The target is a DUF3630 family protein from Thalassotalea, possibly a single domain of it.

Target sequence: MKLTQINSHTVRLDLANQWDQEQALSLSQEILGKLGEHQVIETIAGADRFDCRFRFAEQDFVLHFEHYSESCWIEADDEFNELGIAPLLPVLIKR

Starting nanobody, numbered sequentially along the chain: QVQLQESGGGLVQAGGSLRLSCAASGSALNAFVRGWYRQAPGKEREQVAGIYNGVYKDYADSVKGRFTISRDNDTVYLQMNSLKPEDTAVYYCAAFVFDGSSSDDNDIYWGQGTQVTVSS

Here is the predicted structure of the unmutated complex.
Amino acid sequence: MKLTQINSHTVRLDLANQWDQEQALSLSQEILGKLGEHQVIETIAGADRFDCRFRFAEQDFVLHFEHYSESCWIEADDEFNELGIAPLLPVLIKR
Amino acid sequence: QVQLQESGGGLVQAGGSLRLSCAASGSALNAFVRGWYRQAPGKEREQVAGIYNGVYKDYADSVKGRFTISRDNDTVYLQMNSLKPEDTAVYYCAAFVFDGSSSDDNDIYWGQGTQVTVSS
């Protein structure tokens, strides 16, 4: 899994394998499992999108899957939070 | 070319202080994640401190309350207070670049290291 940070609030995840909409739930569970302790707040599945809102380190994030572009990214749920996605970066860059 | 250069290491008595500096150049200037790592003889390299998006700071439990990471433009600092003999190690600065130009893995740039020795 390769990371590309788009801005302070958004990081793109480049998954090693191509995926389809039916795999989004299992992929979301795999990605969030790498974060350690977290809480899933809401999951919204559509025809071409899958969104998982979760809490990590007392902040809210959304993991997005978009089938048309085969895109996967995480964004901070609060645009006014100055930390953005920074709390996730320590755990996402671990090997 | 050298993209990260550490300075400020040396010999200090227990309880003393040192300030490490890490100057960045080239691709390392654009890193969203900068950090300090250390490696003692016979041990694996471990993270000491990180600064993420220039605002979020994280520390190893062994140094919390004694060490402070900070960033001023292209230079990252590690202020080390209340030093203990167990802090003796080579200290490395690091920069993590997530710009999408790498084909396989996230790029990590390392400095050459600076020795810190804390005598009892």

All structures and binding outcomes here come from computation, and none from measurement.

## Mutant 1

Y56I with N106E is predicted to make the binder much less potent than the starting design, the current lead. Y56 in CDR2 packs against target L83, A86, P87 and P90, while N106 in CDR3 only grazes target L3. The mutant cannot be placed reliably. Isoleucine may cover that nonpolar patch less well than a ring, though N106E could also contribute.

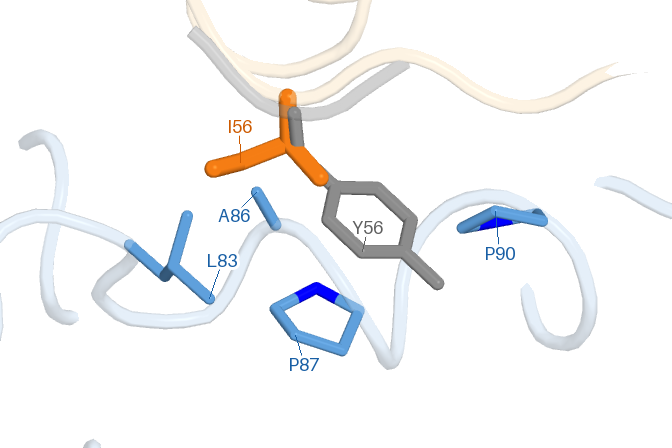
Y56I overlaid on the earlier pose near target L83, A86, P87 and P90, with the old side chain gray, the new orange and target residues blue. These views use one predicted model apiece and draw its polar contacts as dashes; the text counts only contacts that most of the models share.

## Mutant 2

Once V55W and D99E are made, the modelled interaction is severely undermined. V55 in CDR2 rests on target L83, and D99 in CDR3 brushes target T4. No dependable pose emerges, but tryptophan may be too bulky to replace valine.

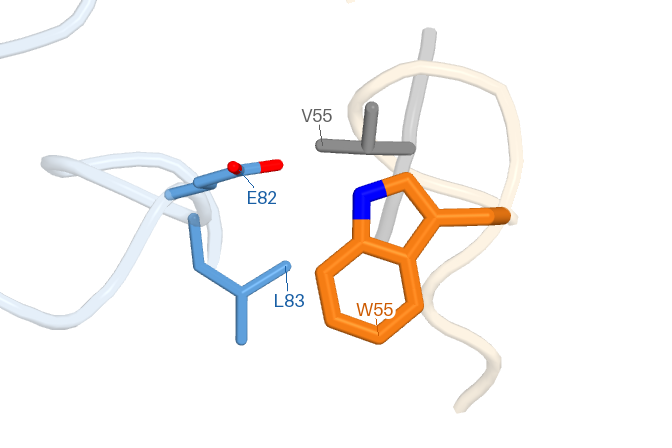
V55W beside target E82 and L83.

## Mutant 3

The binder acquires N53Y and F96Y, and predicted binding is impaired. N53 in CDR2 hydrogen-bonds to target Q5 and the S8 backbone, and packs on S8 and A86. F96 in CDR3 lies against target I93. The new pose is uncertain, but a ring could disrupt the polar contacts at 53, and a hydroxyl may suit the nonpolar I93 poorly.

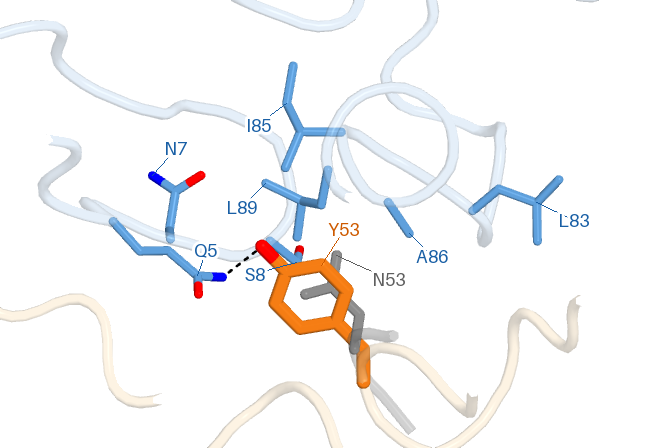
N53Y near target Q5, S8 and A86.

## Mutant 4

With Y56V and I108S, the binder is expected to grip less well, and its placement is unresolved. I108 in CDR3 has no stable target contact, so losing the ring over the target's L83–P90 patch is the likelier cause.

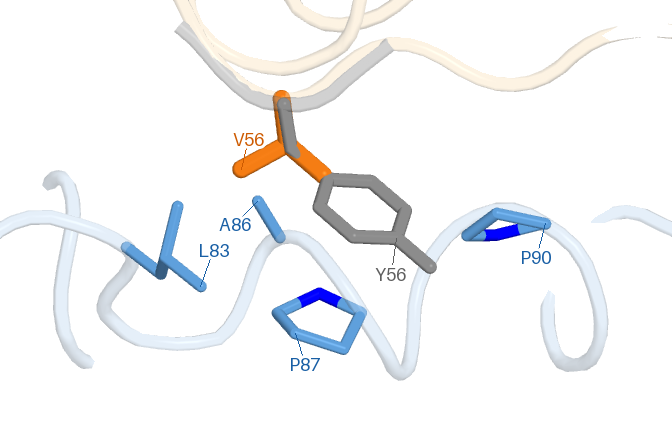
Y56V overlaid on the earlier pose near target L83, A86, P87 and P90.

## Mutant 5

S102E with I108V seems to leave predicted affinity about unchanged. S102 in CDR3 makes a backbone hydrogen bond to target K2, whereas glutamate only skims that lysine despite its complementary charge. Position 108 still makes no lasting contact. The bond appears dispensable, and the current lead is retained.

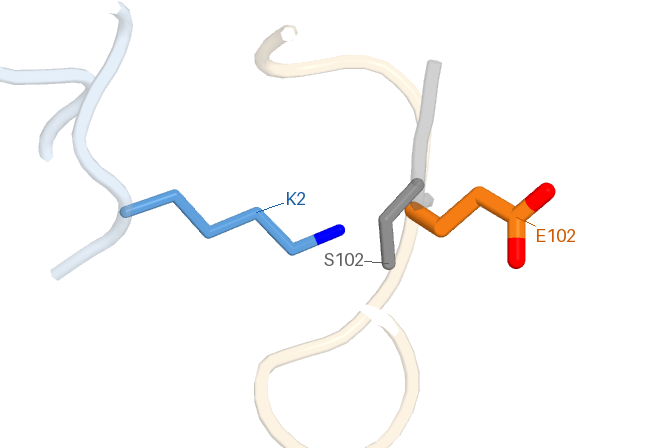
S102E beside target K2.

## Mutant 6

Y56T with S102M is predicted to weaken binding sharply, leaving no trustworthy pose. Because position 102 tolerated glutamate, suspicion falls on the small, polar threonine, which probably cannot reproduce tyrosine's broad packing.

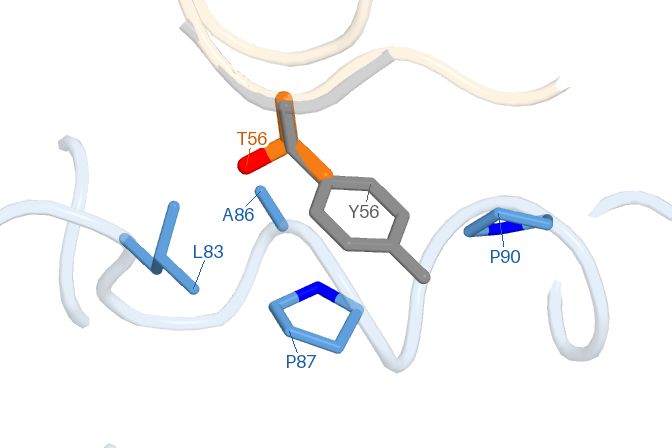
Y56T overlaid on the earlier pose near target L83, A86, P87 and P90.

## Mutant 7

After N53Q and G100L, the computed interaction is weaker and its geometry unclear. Glutamine keeps the amide but may overreach target Q5 and S8. G100 in CDR3 bonds to target K2 through the backbone, perhaps in a conformation that leucine disfavors.

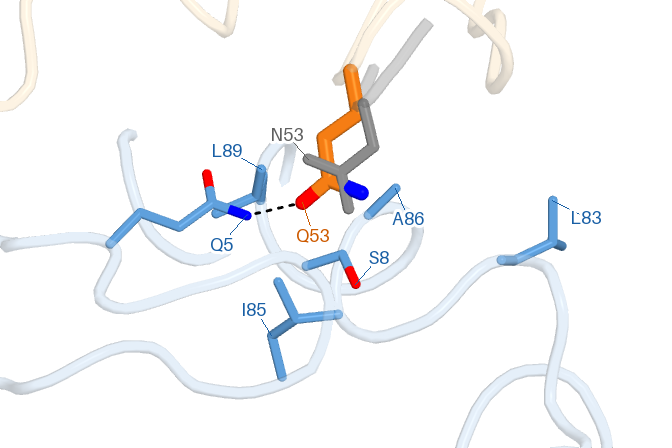
N53Q near target Q5, S8 and A86.

## Mutant 8

V97L and S101V alter CDR3, and predicted binding is enhanced. Position 97 has no steady target contact before or after. S101 merely brushes target K2, but V101 forms a backbone-to-backbone hydrogen bond with target L3, while binder N53 loses its bond to the S8 backbone. Valine favors extended conformations and may help the loop pair with the target strand, although neither mutation is tested alone. This mutant becomes the current lead.

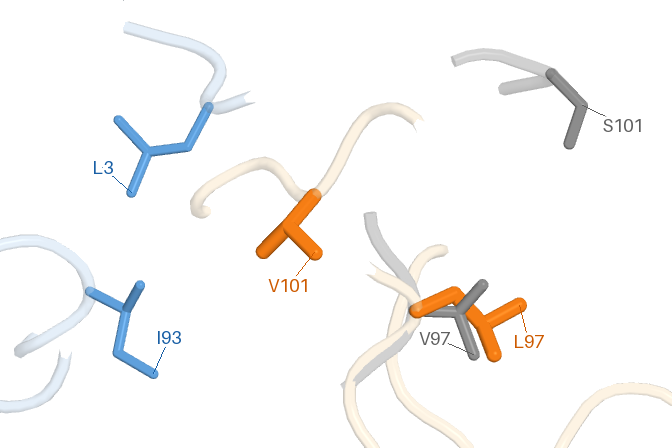
S101V and V97L near target L3 and I93, with the old binder overlaid on the new pose.

## Mutant 9

With N53W and V101L, the modelled grip is far worse and no clear pose remains. In the current lead, N53 still bonds to target Q5 and packs on A86. Tryptophan may crowd this site, and leucine may support the backbone pairing with target L3 less well.

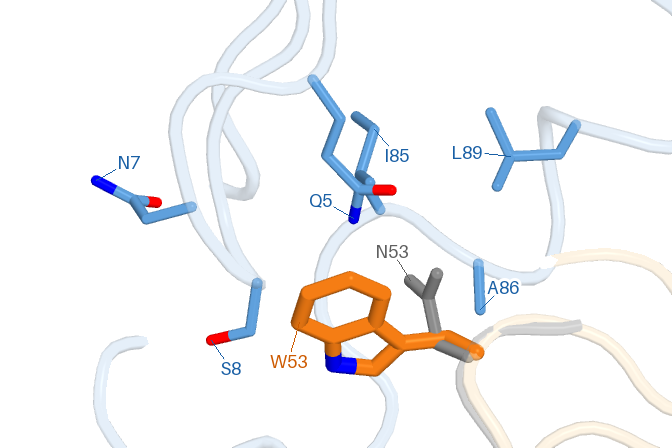
N53W near target Q5, S8 and A86.

## Mutant 10

Y52W with G100S seems to diminish predicted affinity greatly. Y52 in CDR2 packs on A86, L89 and P90 of a target helix, while G100 now only grazes target K2, L3 and T4. The mutant has no settled placement; a larger ring or a less flexible loop could be responsible.

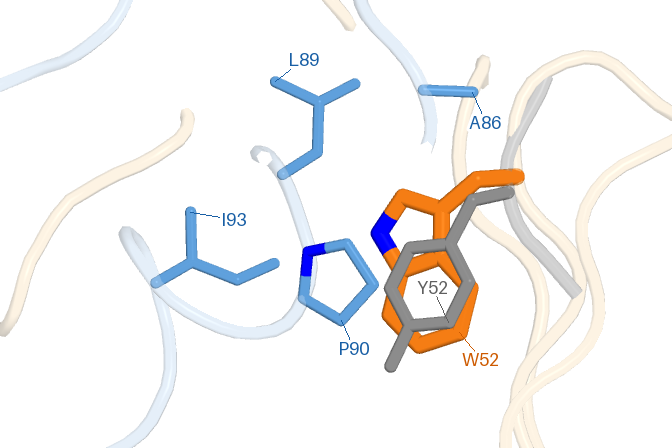
Y52W against target A86, L89 and P90.

## Mutant 11

N53F with G100A may render the binder far less potent, according to a prediction that leaves the pose undefined. Phenylalanine cannot supply the side-chain hydrogen bond to target Q5, and even alanine restricts the backbone more than glycine.

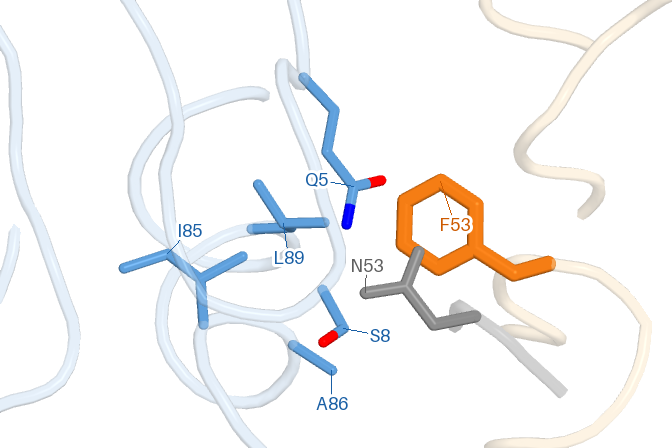
N53F near target Q5, S8 and A86.

## Mutant 12

Once N53D and Y56F are made, the predicted interaction deteriorates markedly. Both are conservative in shape, yet the complex cannot be modelled with confidence. Aspartate trades a hydrogen-bond donor for a charge beside target Q5, and phenylalanine removes the hydroxyl from the ring covering target A86, P87 and P90. Either could matter.

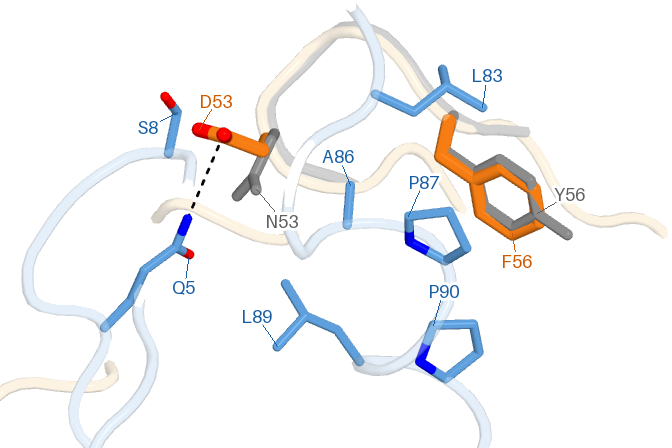
Y56F and N53D near target Q5, A86, P87 and P90.

## Mutant 13

The binder takes F98H and D104W, and computed binding is heavily impaired. F98 in CDR3 packs on target Q5 and L89, and D104 lightly touches target R95. The new contacts are unknown, but histidine may be too polar for L89, and tryptophan removes a negative charge near the arginine.

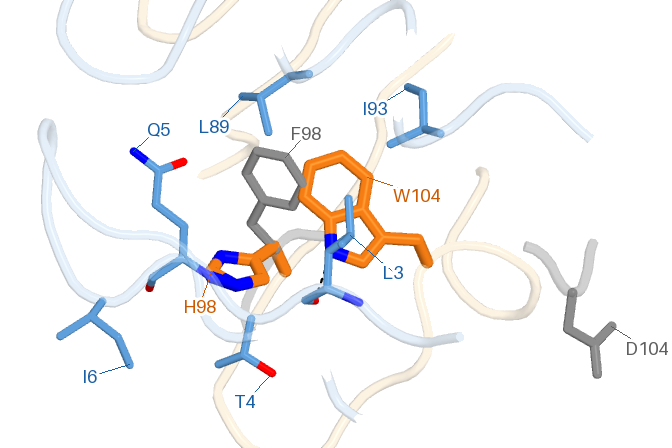
F98H and D104W with target L3, Q5, L89 and I93.

## Mutant 14

With D58G and V101I, the binder is expected to hold the target far less well. D58 in CDR2 just reaches target P90, and V101 pairs with the target L3 backbone. Isoleucine shares valine's branching, and without a credible pose the contacts do not explain the loss.

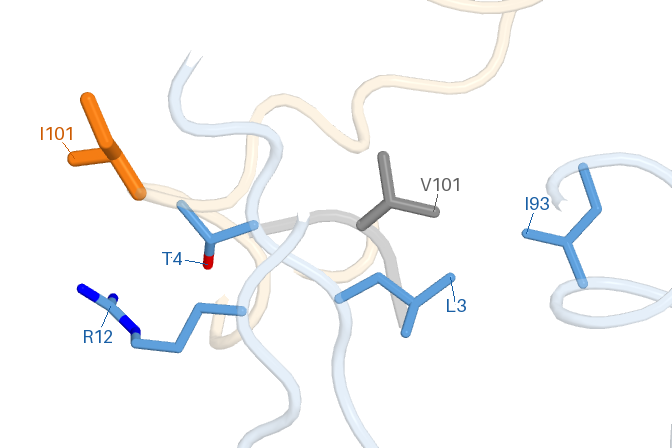
V101I overlaid on the earlier pose near target L3, T4 and I93.

## Mutant 15

Y52R with S102T appears to cut predicted affinity steeply, and the binder's position is unresolved. S102 now scarcely contacts target K2, so the more plausible cause is a charged arginine replacing the ring against nonpolar target A86, L89 and P90.

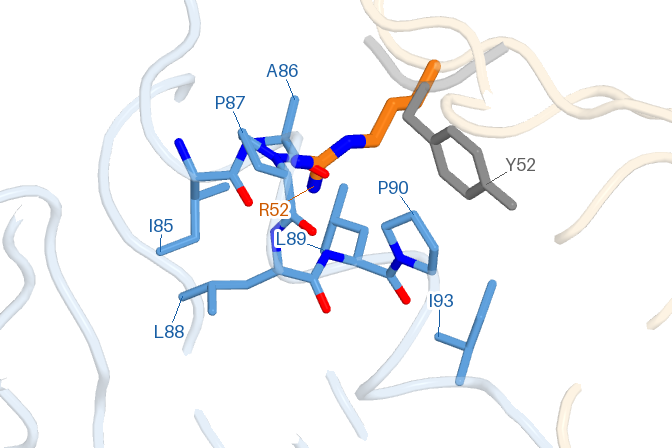
Y52R overlaid on the earlier pose near target A86, L89 and P90.

## Mutant 16

N53S with D105Y is predicted to leave the binder much less potent, with no reliable pose. D105 in CDR3 forms a salt bridge with target R95, which tyrosine cannot maintain. Serine may also be too short to reach target Q5.

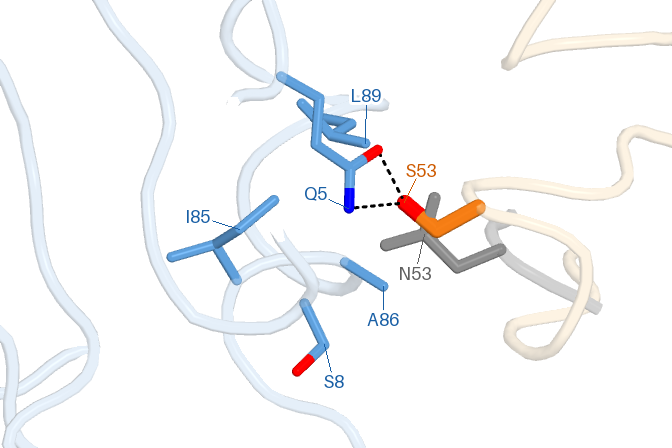
N53S near target Q5, S8 and A86.

## Mutant 17

After Y52F and D105V, the modelled interaction is weakened and the placement doubtful. Phenylalanine keeps a ring for target A86, L89 and P90, whereas valine cannot form the salt bridge to target R95. The lost charge is a plausible cause, though the missing hydroxyl cannot be excluded.

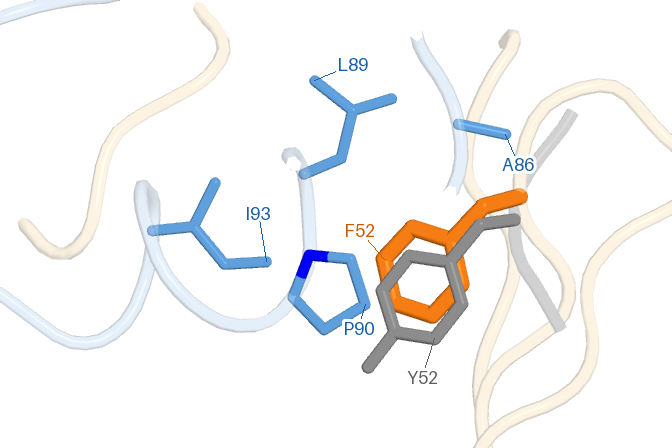
Y52F against target A86, L89 and P90.

## Mutant 18

The binder is changed by F32L and F98L, and predicted binding improves greatly. Position 32 in CDR1 only brushes target Q5 with either residue. Where F98 packs on target Q5 and L89, L98 packs on L3 and L89 and makes a backbone-to-backbone hydrogen bond with Q5. Binder D58 also gains packing on target P90. The smaller, still hydrophobic leucine may seat CDR3 better against the strand, although F32L may contribute. This mutant becomes the current lead.

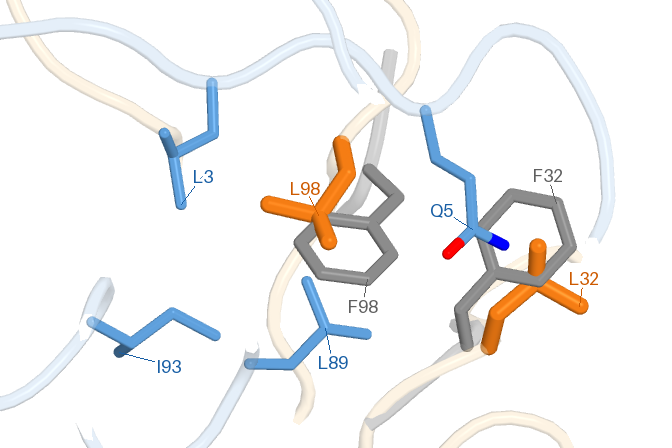
F98L and F32L near target L3, Q5, L89 and I93.

## Mutant 19

With D99Y and G100D, the computed grip is much worse. D99 grazes target T4, whereas Y99 makes a backbone-to-backbone hydrogen bond with target Q5. Position 100 keeps its slight contact with target T4 but loses that with K2. These contacts do not account for the decline, though Y99 bonding to the partner of binder L98 may indicate a shifted loop.

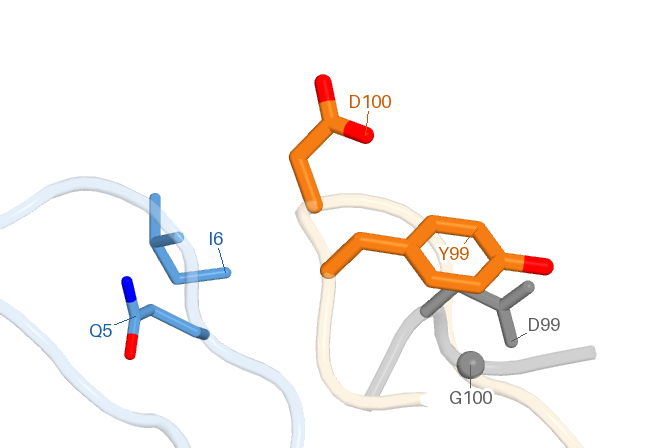
G100D and D99Y near target Q5 and I6, with the old binder overlaid on the new pose.

## Overall best design

Mutant 18, carrying F32L, V97L, F98L and S101V, is predicted to bind far better than the starting design, with moderate confidence in its interface.

Final sequence: QVQLQESGGGLVQAGGSLRLSCAASGSALNALVRGWYRQAPGKEREQVAGIYNGVYKDYADSVKGRFTISRDNDTVYLQMNSLKPEDTAVYYCAAFLLDGVSSDDNDIYWGQGTQVTVSS

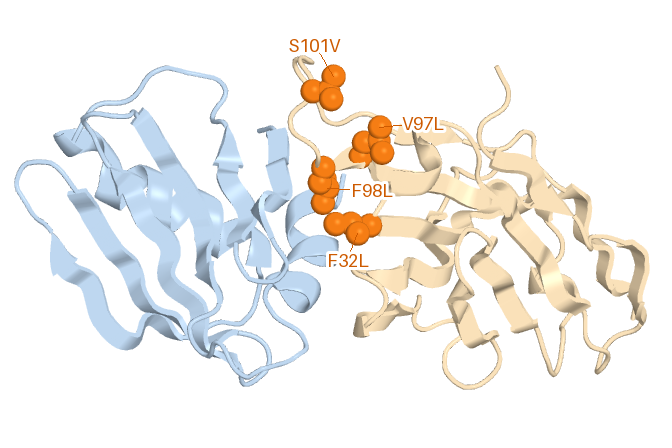
The final complex, with the target pale blue, the binder pale orange and side chains that differ from the start as orange spheres.

## What the target favors

The predictions favor hydrophobic cover of the target's L83–I93 stretch. Binder Y52 and Y56 lay rings on it, V55 meets L83, and V33 and F96 meet I93. At the target's N-terminal strand, they favor leucine at binder position 98, bridging target L3 and L89 while its backbone bonds to Q5. The polar anchors are binder N53, whose compact amide bonds to target Q5, binder D105, whose charge pairs with target R95, and binder N106, which bonds to the target L3 backbone. L32, L97 and V101 accompany the gains, although none is a main contact in the final model.

The predictions argue against replacing Y52, N53, Y56, G100 or D105, even with similar residues, and against extra bulk at 55 or 101 or a polar side chain at 98. Every mutant carries two mutations, so these preferences are inferred from pairs.